A nanobody against a Bacillaceae tRNA methyltransferase, change by change

The target is a tRNA methyltransferase from Bacillaceae: MKLFETIINMKLNRITTSELLSFSRQQGITLSNTEADHIVALLKGKSVNIFEQTERAKLLVQIEKIIGSERAKHIEQLFYSLTGN

The starting nanobody, numbered sequentially along its chain, is: DVQLVESGGGLVQAGGSLRLSCAASGFDSDDSVMYWGRQAPGKGREWVSGIYWKNRLTAYASSVKGRFTISRDNAKNTLYLQMNNLKPEDTALYYCVKRELSGLSAILGPNGLDYWGQGTQVTVSS

Here is the predicted structure of the unmutated complex.
Amino acid sequence: MKLFETIINMKLNRITTSELLSFSRQQGITLSNTEADHIVALLKGKSVNIFEQTERAKLLVQIEKIIGSERAKHIEQLFYSLTGN
Amino acid sequence: DVQLVESGGGLVQAGGSLRLSCAASGFDSDDSVMYWGRQAPGKGREWVSGIYWKNRLTAYASSVKGRFTISRDNAKNTLYLQMNNLKPEDTALYYCVKRELSGLSAILGPNGLDYWGQGTQVTVSS
């Protein structure tokens, strides 16, 4: 079903730093304000389709550069949960 | 709490039309999806059509596209399904669902924030 994927991509395209910080806390992932700002810059206004494998992989590489591989692996697991893998 | 009550089902001949309603009540946000599902006897549930309440973005299953139209009346907090050119294979219990999408966590978690109606029967005869 494409409706739910479209809505998720729309929410990520408009994401704020406070929303990302709130989400990461709920997932047990600690982000500094600076780290969250940098991740938001990768998403906000970029129209990323996280359900497309190539776009998702590029995003994850960039996220890893900001927060390191340990926390990036947790985020990768969340993406797999969303995509049904 | 949100409560969903479907109406408008019945018996109709093939080629006919019906309009289903789902009245929603209780505290509610527009950051939600409402959708219709259906279940025929002895079959699994099938997603039919949904609408994102905030901006009216819609989607349809391929089996109903072009024949069914989803819509809403925001003032009455009511979801509609206009079903045209009905076929015997459309025979099912039709139910509405409301999924809350407030916050990013609500759309990612396995714990559904879904509210379910009890359904209304649609029977299409030859």

All structures and effects on binding here come from a prediction model, so they are plausible estimates and not measurements.

The starting nanobody is the first reference, and each design is built on and compared with the current one. The first change is Leu57Asn, in CDR2, and its predicted effect is negative. Leucine rests against the target's Leu3 and Thr6, whereas the asparagine design cannot be placed reliably. A polar amide is probably a poor partner for this largely nonpolar patch. Leu57 stays.

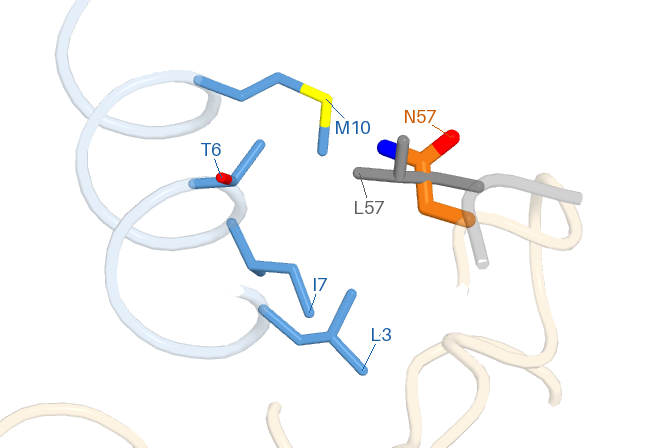
Leu57Asn, with the old side chain gray, the new one orange and target residues Leu3, Thr6, Ile7 and Met10 blue. These views use one predicted model apiece and draw its polar contacts as dashes; a bond that most other predictions lack is treated as absent in the text.

Ile107Val, in CDR3, leaves predicted binding about the same. Valine is one carbon smaller, yet it keeps the contact with target Ile8 and adds one with target Lys11, while binder Leu108 now reaches Ile8 too. The position seems to tolerate a smaller side chain, but the added contacts bring no clear benefit, and the reference stands.

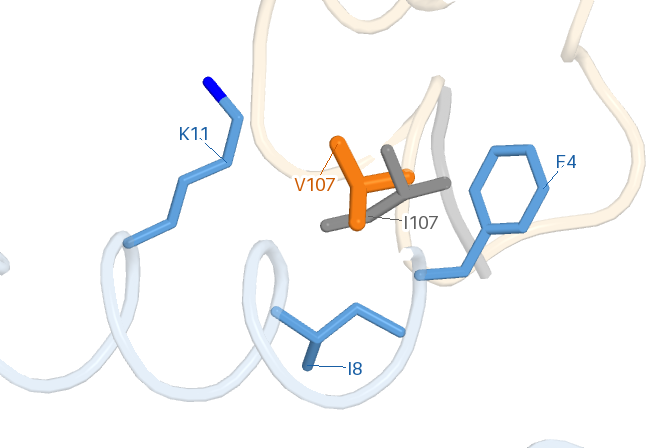
Ile107Val beside target Phe4, Ile8 and Lys11.

The predicted effect of Asn111Asp, also in CDR3, is neutral. Neither side chain holds a lasting contact with the target. Elsewhere, binder Trp47 picks up target Leu3, and binder Leu101 loses its backbone hydrogen bond to target Lys11. These shifts may offset each other. The change is not kept.

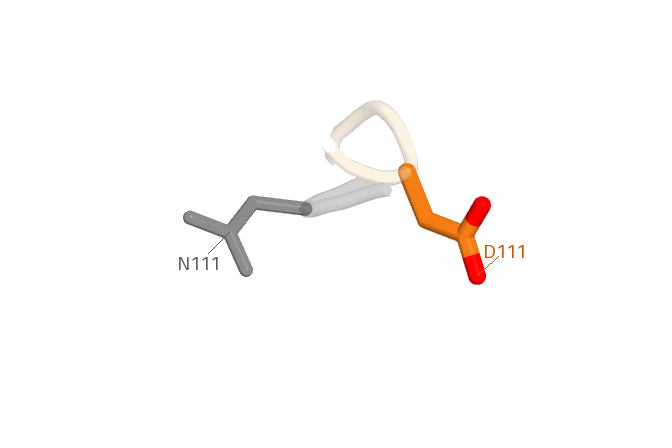
Asn111Asp, with no target residue near enough to draw.

Asp31Gln + Tyr52Trp + Asn55Val is predicted to impair binding severely. In the reference, Asp31 in CDR1 forms a salt bridge with target Lys11, Tyr52 lies against target Ile7, and Asn55 grazes target Met10. Glutamine lacks the charge for that bridge and tryptophan needs more room, but the new design has no dependable placement, and the blame cannot be assigned. All three changes are dropped.

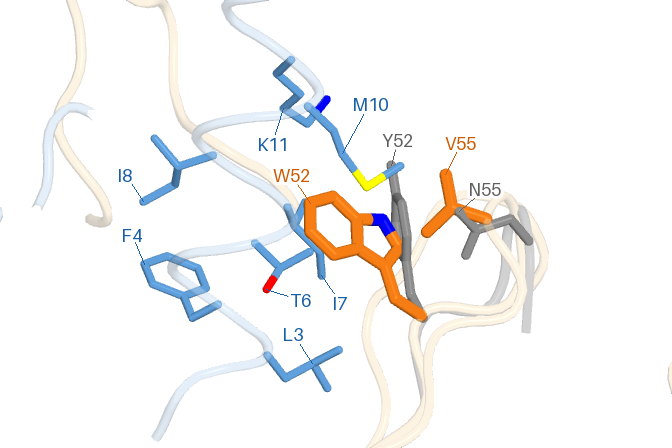
Tyr52Trp + Asn55Val laid onto the reference pose, near target residues including Ile7, Met10 and Lys11.

For Gly50Leu + Tyr52Asn + Leu101Tyr, the predicted effect is strongly negative. Gly50 originally just brushes target Leu3, and Tyr52 covers target Ile7. Leu101 meets the target's Phe4 and Ile7 while its backbone bonds to Lys11. After the changes, the model finds no convincing pose. Crowding at 50 or 101 could be responsible, as could losing the ring at 52. The reference is unchanged.

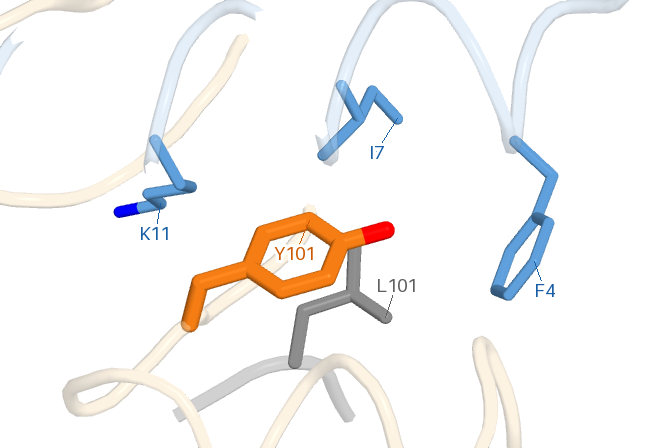
Leu101Tyr with target Phe4, Ile7 and Lys11.

Asp31Glu + Leu104Arg + Ile107Ala + Leu108Met is predicted to impair binding greatly. Beforehand, both leucines contact target Phe23, Ile107 contacts target Ile8, and Asp31 pairs with target Lys11. Afterward, the pose is too uncertain to read. Arginine brings a charge to a hydrophobic contact, and glutamate lengthens the acidic side of the salt bridge. Either might hurt, though no change is isolated. The set is discarded.

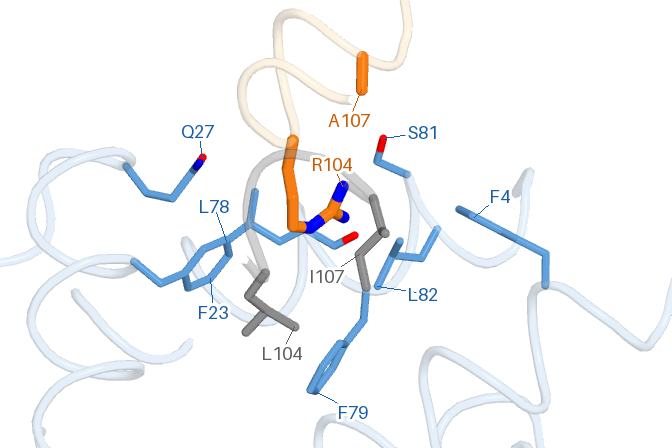
Leu104Arg + Ile107Ala overlaid on the reference pose, with target residues including Phe4, Phe23 and Leu82.

Ser105Gly + Ile107Ala + Leu108Phe + Pro110Ile, all in CDR3, is predicted to improve binding. Where Leu108 meets only target Phe23, phenylalanine spans the target's Ile8, Phe23 and Leu82. Ser105 and Pro110 have no steady partners, but Gly105 skims Phe23 and Ile110 leans on Leu82. Ala107 retains Ile8 and adds target Lys11.

Wider coverage of this hydrophobic surface is a likely explanation, although the credit belongs to the group. Ile107Ala also appears in the preceding design, which shows why a change cannot be judged from one combination. This design becomes the reference.

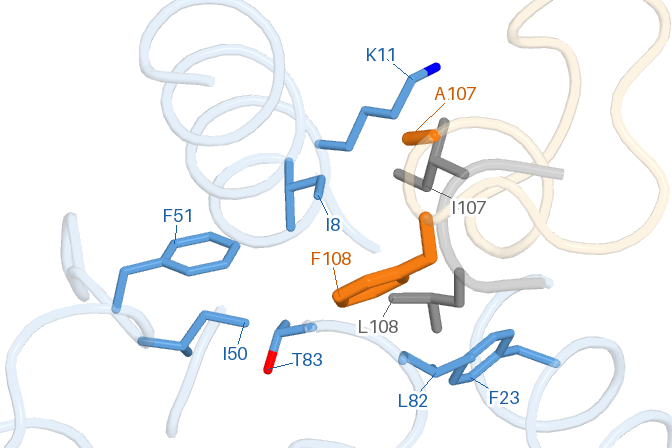
Leu108Phe + Ile107Ala among target residues including Ile8, Lys11, Phe23 and Leu82.

Val33Met + Arg99Tyr has a negative predicted effect. Methionine keeps valine's contacts with target Leu3 and Phe4 and extends to target Met1. Tyrosine sits against Phe4 as arginine does, and binder Phe108 gains target Thr83. The contacts do not explain the decline, and touching more of the target need not mean fitting it better. Neither change is kept.

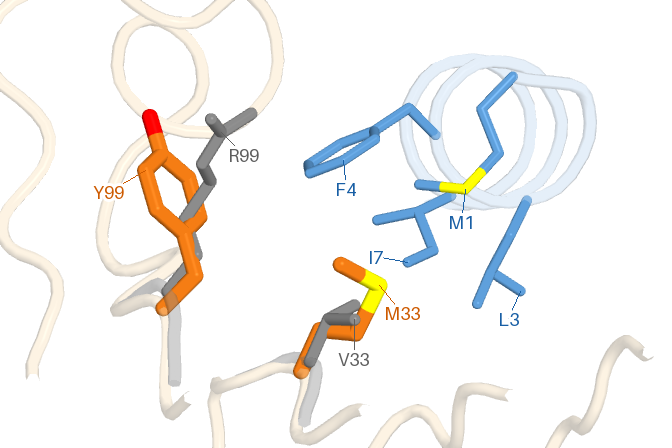
Val33Met + Arg99Tyr facing target Met1, Leu3, Phe4 and Ile7.

With Ser32Ala, in CDR1, predicted binding is essentially unchanged. Neither residue engages the target consistently, so the serine hydroxyl appears to matter little. The reference keeps Ser32.

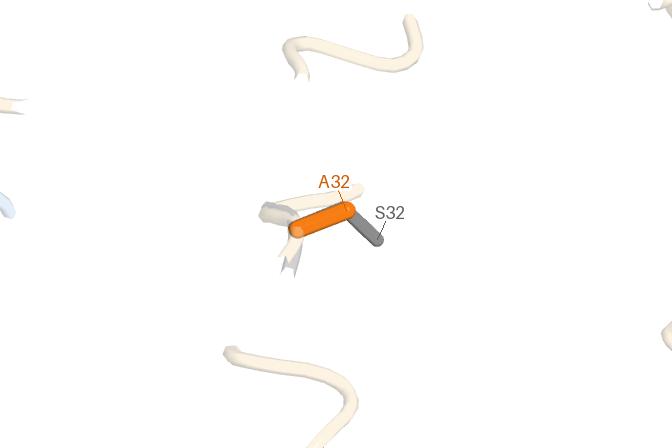
Ser32Ala, with no target residue within drawing distance.

Leu101Phe is predicted to impair binding. In the current reference, leucine touches target Ile7 and makes the backbone hydrogen bond to target Lys11. Phenylalanine preserves both and adds target Phe4, so no lost contact accounts for the result. The rigid ring may simply be too bulky to sit comfortably here, and it is not adopted.

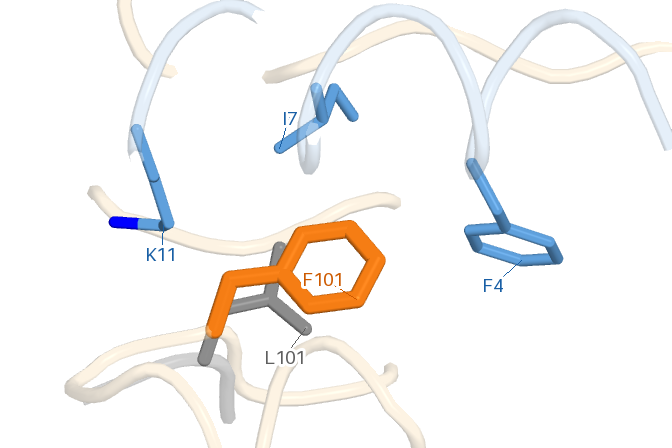
Leu101Phe next to target Phe4, Ile7 and Lys11.

At the same position, Leu101Val has a positive predicted effect. Valine keeps the Ile7 contact and the backbone bond, and also nestles against target Phe4 and Lys11, although binder Val33 loses touch with target Leu3. Taken with the phenylalanine result, this suggests that a compact hydrophobic side chain fits best against this helix. The design is the new reference.

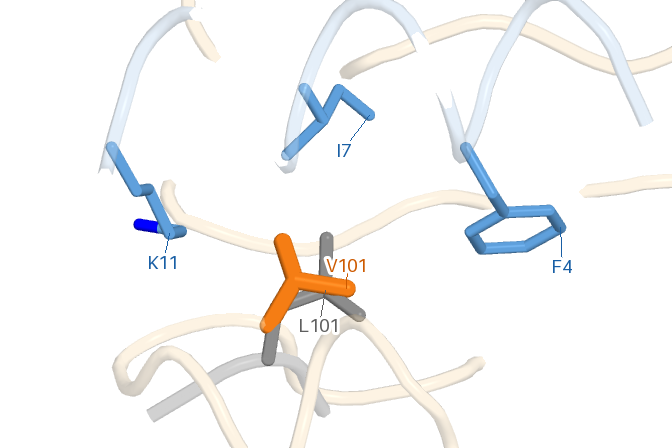
Leu101Val next to target Phe4, Ile7 and Lys11.

The predicted effect of Val33Ala + Val101Ser + Ser102Asp + Ile110Phe is sharply negative. In the reference, both valines contact target Phe4, Ser102 grazes target Lys11, and Ile110 lies against target Phe23 and Leu82. No trustworthy pose emerges for the new design. Alanine and serine remove nonpolar surface near Phe4, and phenylalanine may crowd position 110, but these possibilities cannot be separated. None of the changes carries forward.

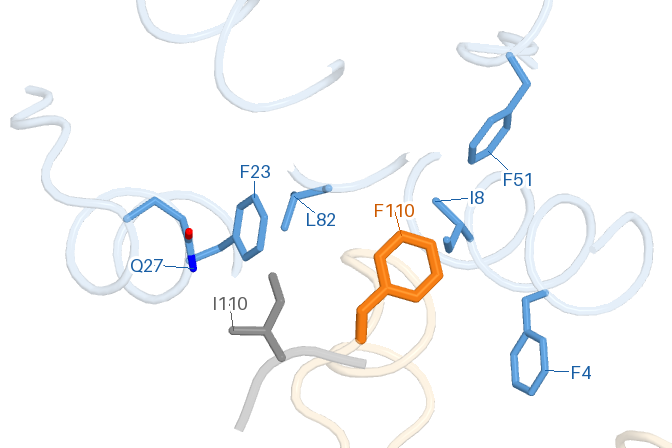
Ile110Phe placed on the reference pose, with target residues including Phe23, Phe51 and Leu82.

Ser102Thr + Asp114Glu, both in CDR3, is predicted to improve binding. Threonine, like serine, only brushes target Lys11, and neither acid at 114 has a steady target partner. Binder Tyr35 even loses a contact with target Phe4. The contacts leave the gain unexplained, though an effect on loop shape is possible. Both changes enter the reference.

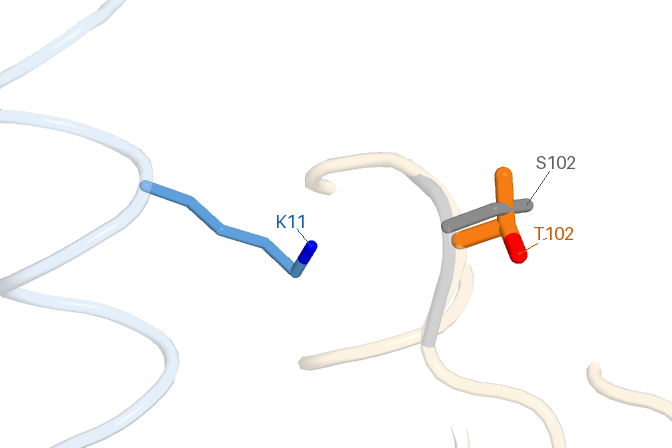
Ser102Thr near target Lys11.

Val33Ile + Leu57Tyr + Leu104Ala has a large negative predicted effect. Ile33 adds target Ile7 to valine's contacts with Leu3 and Phe4, and Tyr57 retains target Leu3 and Thr6. Leu104 bridges target Leu12 and Phe23, whereas alanine reaches only Phe23.

The whole pose also moves. Binder Phe108 trades target Ile8 and Leu82 for Leu12, binder Ala107 leaves target Lys11, and binder Trp47 gains Leu3. Less bulk at 104, more at 33 and 57, or both may tip CDR3 out of place. The reference stands.

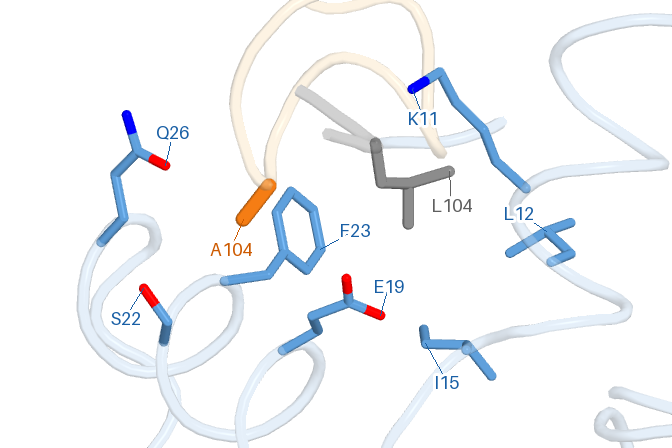
Leu104Ala with target residues including Leu12, Ile15 and Phe23.

For Ser29Asn + Gly103Asp + Leu113Lys, the predicted effect is positive. Positions 29 and 113 make no stable target contact before or after, and Asp103, like glycine, only skims target Lys11. Binder Val101 regains target Ile7, a contact that comes and goes between models. An acid near lysine could offer some attraction, but no new salt bridge is seen, so the cause remains uncertain. All three changes join the reference.

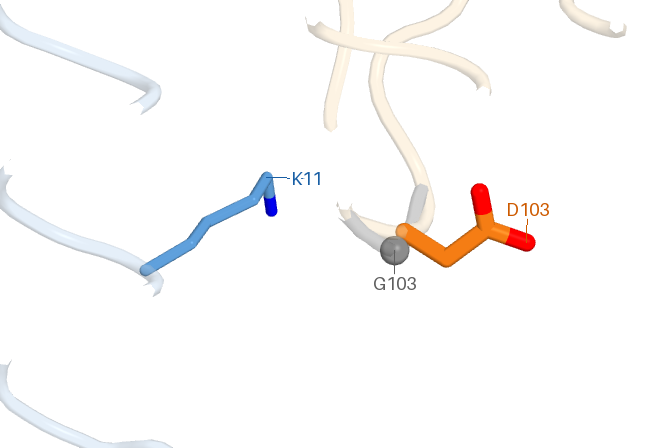
Gly103Asp near target Lys11.

Asp31Gln + Ala59Met + Phe108Glu is predicted to impair binding heavily. The reference uses Asp31 for the salt bridge to target Lys11, Ala59 against target Leu3, and Phe108 across target Ile8, Phe23 and Leu82. The altered nanobody cannot be positioned with confidence. Losing the charge pair, enlarging a small contact residue and putting an acid on a hydrophobic patch are all plausible causes. The changes are set aside.

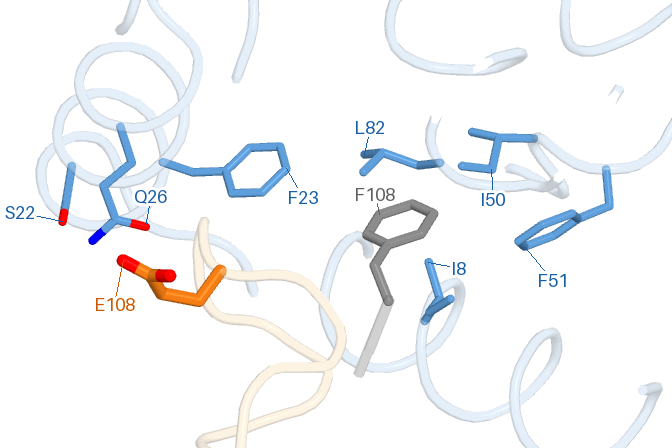
Phe108Glu superimposed on the reference pose, with target residues including Ile8, Phe23 and Leu82.

The best design overall carries Ser29Asn + Leu101Val + Ser102Thr + Gly103Asp + Ser105Gly + Ile107Ala + Leu108Phe + Pro110Ile + Leu113Lys + Asp114Glu. Its interface is modelled confidently, and it is predicted to bind far better than the starting nanobody.

Its sequence is: DVQLVESGGGLVQAGGSLRLSCAASGFDNDDSVMYWGRQAPGKGREWVSGIYWKNRLTAYASSVKGRFTISRDNAKNTLYLQMNNLKPEDTALYYCVKREVTDLGAAFGINGKEYWGQGTQVTVSS

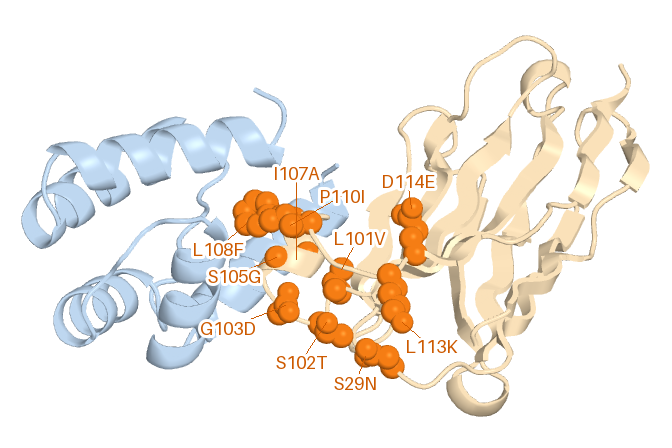
The final complex, with the target pale blue, the binder pale orange and side chains that differ from the start as orange spheres.

Against this target, the predictions favor a mostly hydrophobic interface with polar anchors on target Lys11: a salt bridge from binder Asp31 and a backbone hydrogen bond from position 101. The clearest preference is at 101, where compact valine suits target Phe4 and Ile7 better than leucine, and leucine better than phenylalanine. Further along CDR3, they favor Leu104 against target Leu12 and Phe23, aromatic Phe108 across target Ile8, Phe23 and Leu82, and aliphatic Ile110 on Leu82, while 107 can be small. The support for 31, 104, 108 and 110 comes only from combined changes.

The binder's Val33, Trp47, Tyr52, Leu57, Ala59 and Arg99 cover the target's N-terminal stretch from Met1 to Ile7, and nothing tried argues for replacing them. The predictions disfavor polar asparagine at 57 and, less certainly, neutralizing Asp31, placing charges against target Phe23, or adding bulk near target Leu3 and Phe4 merely to gain contacts.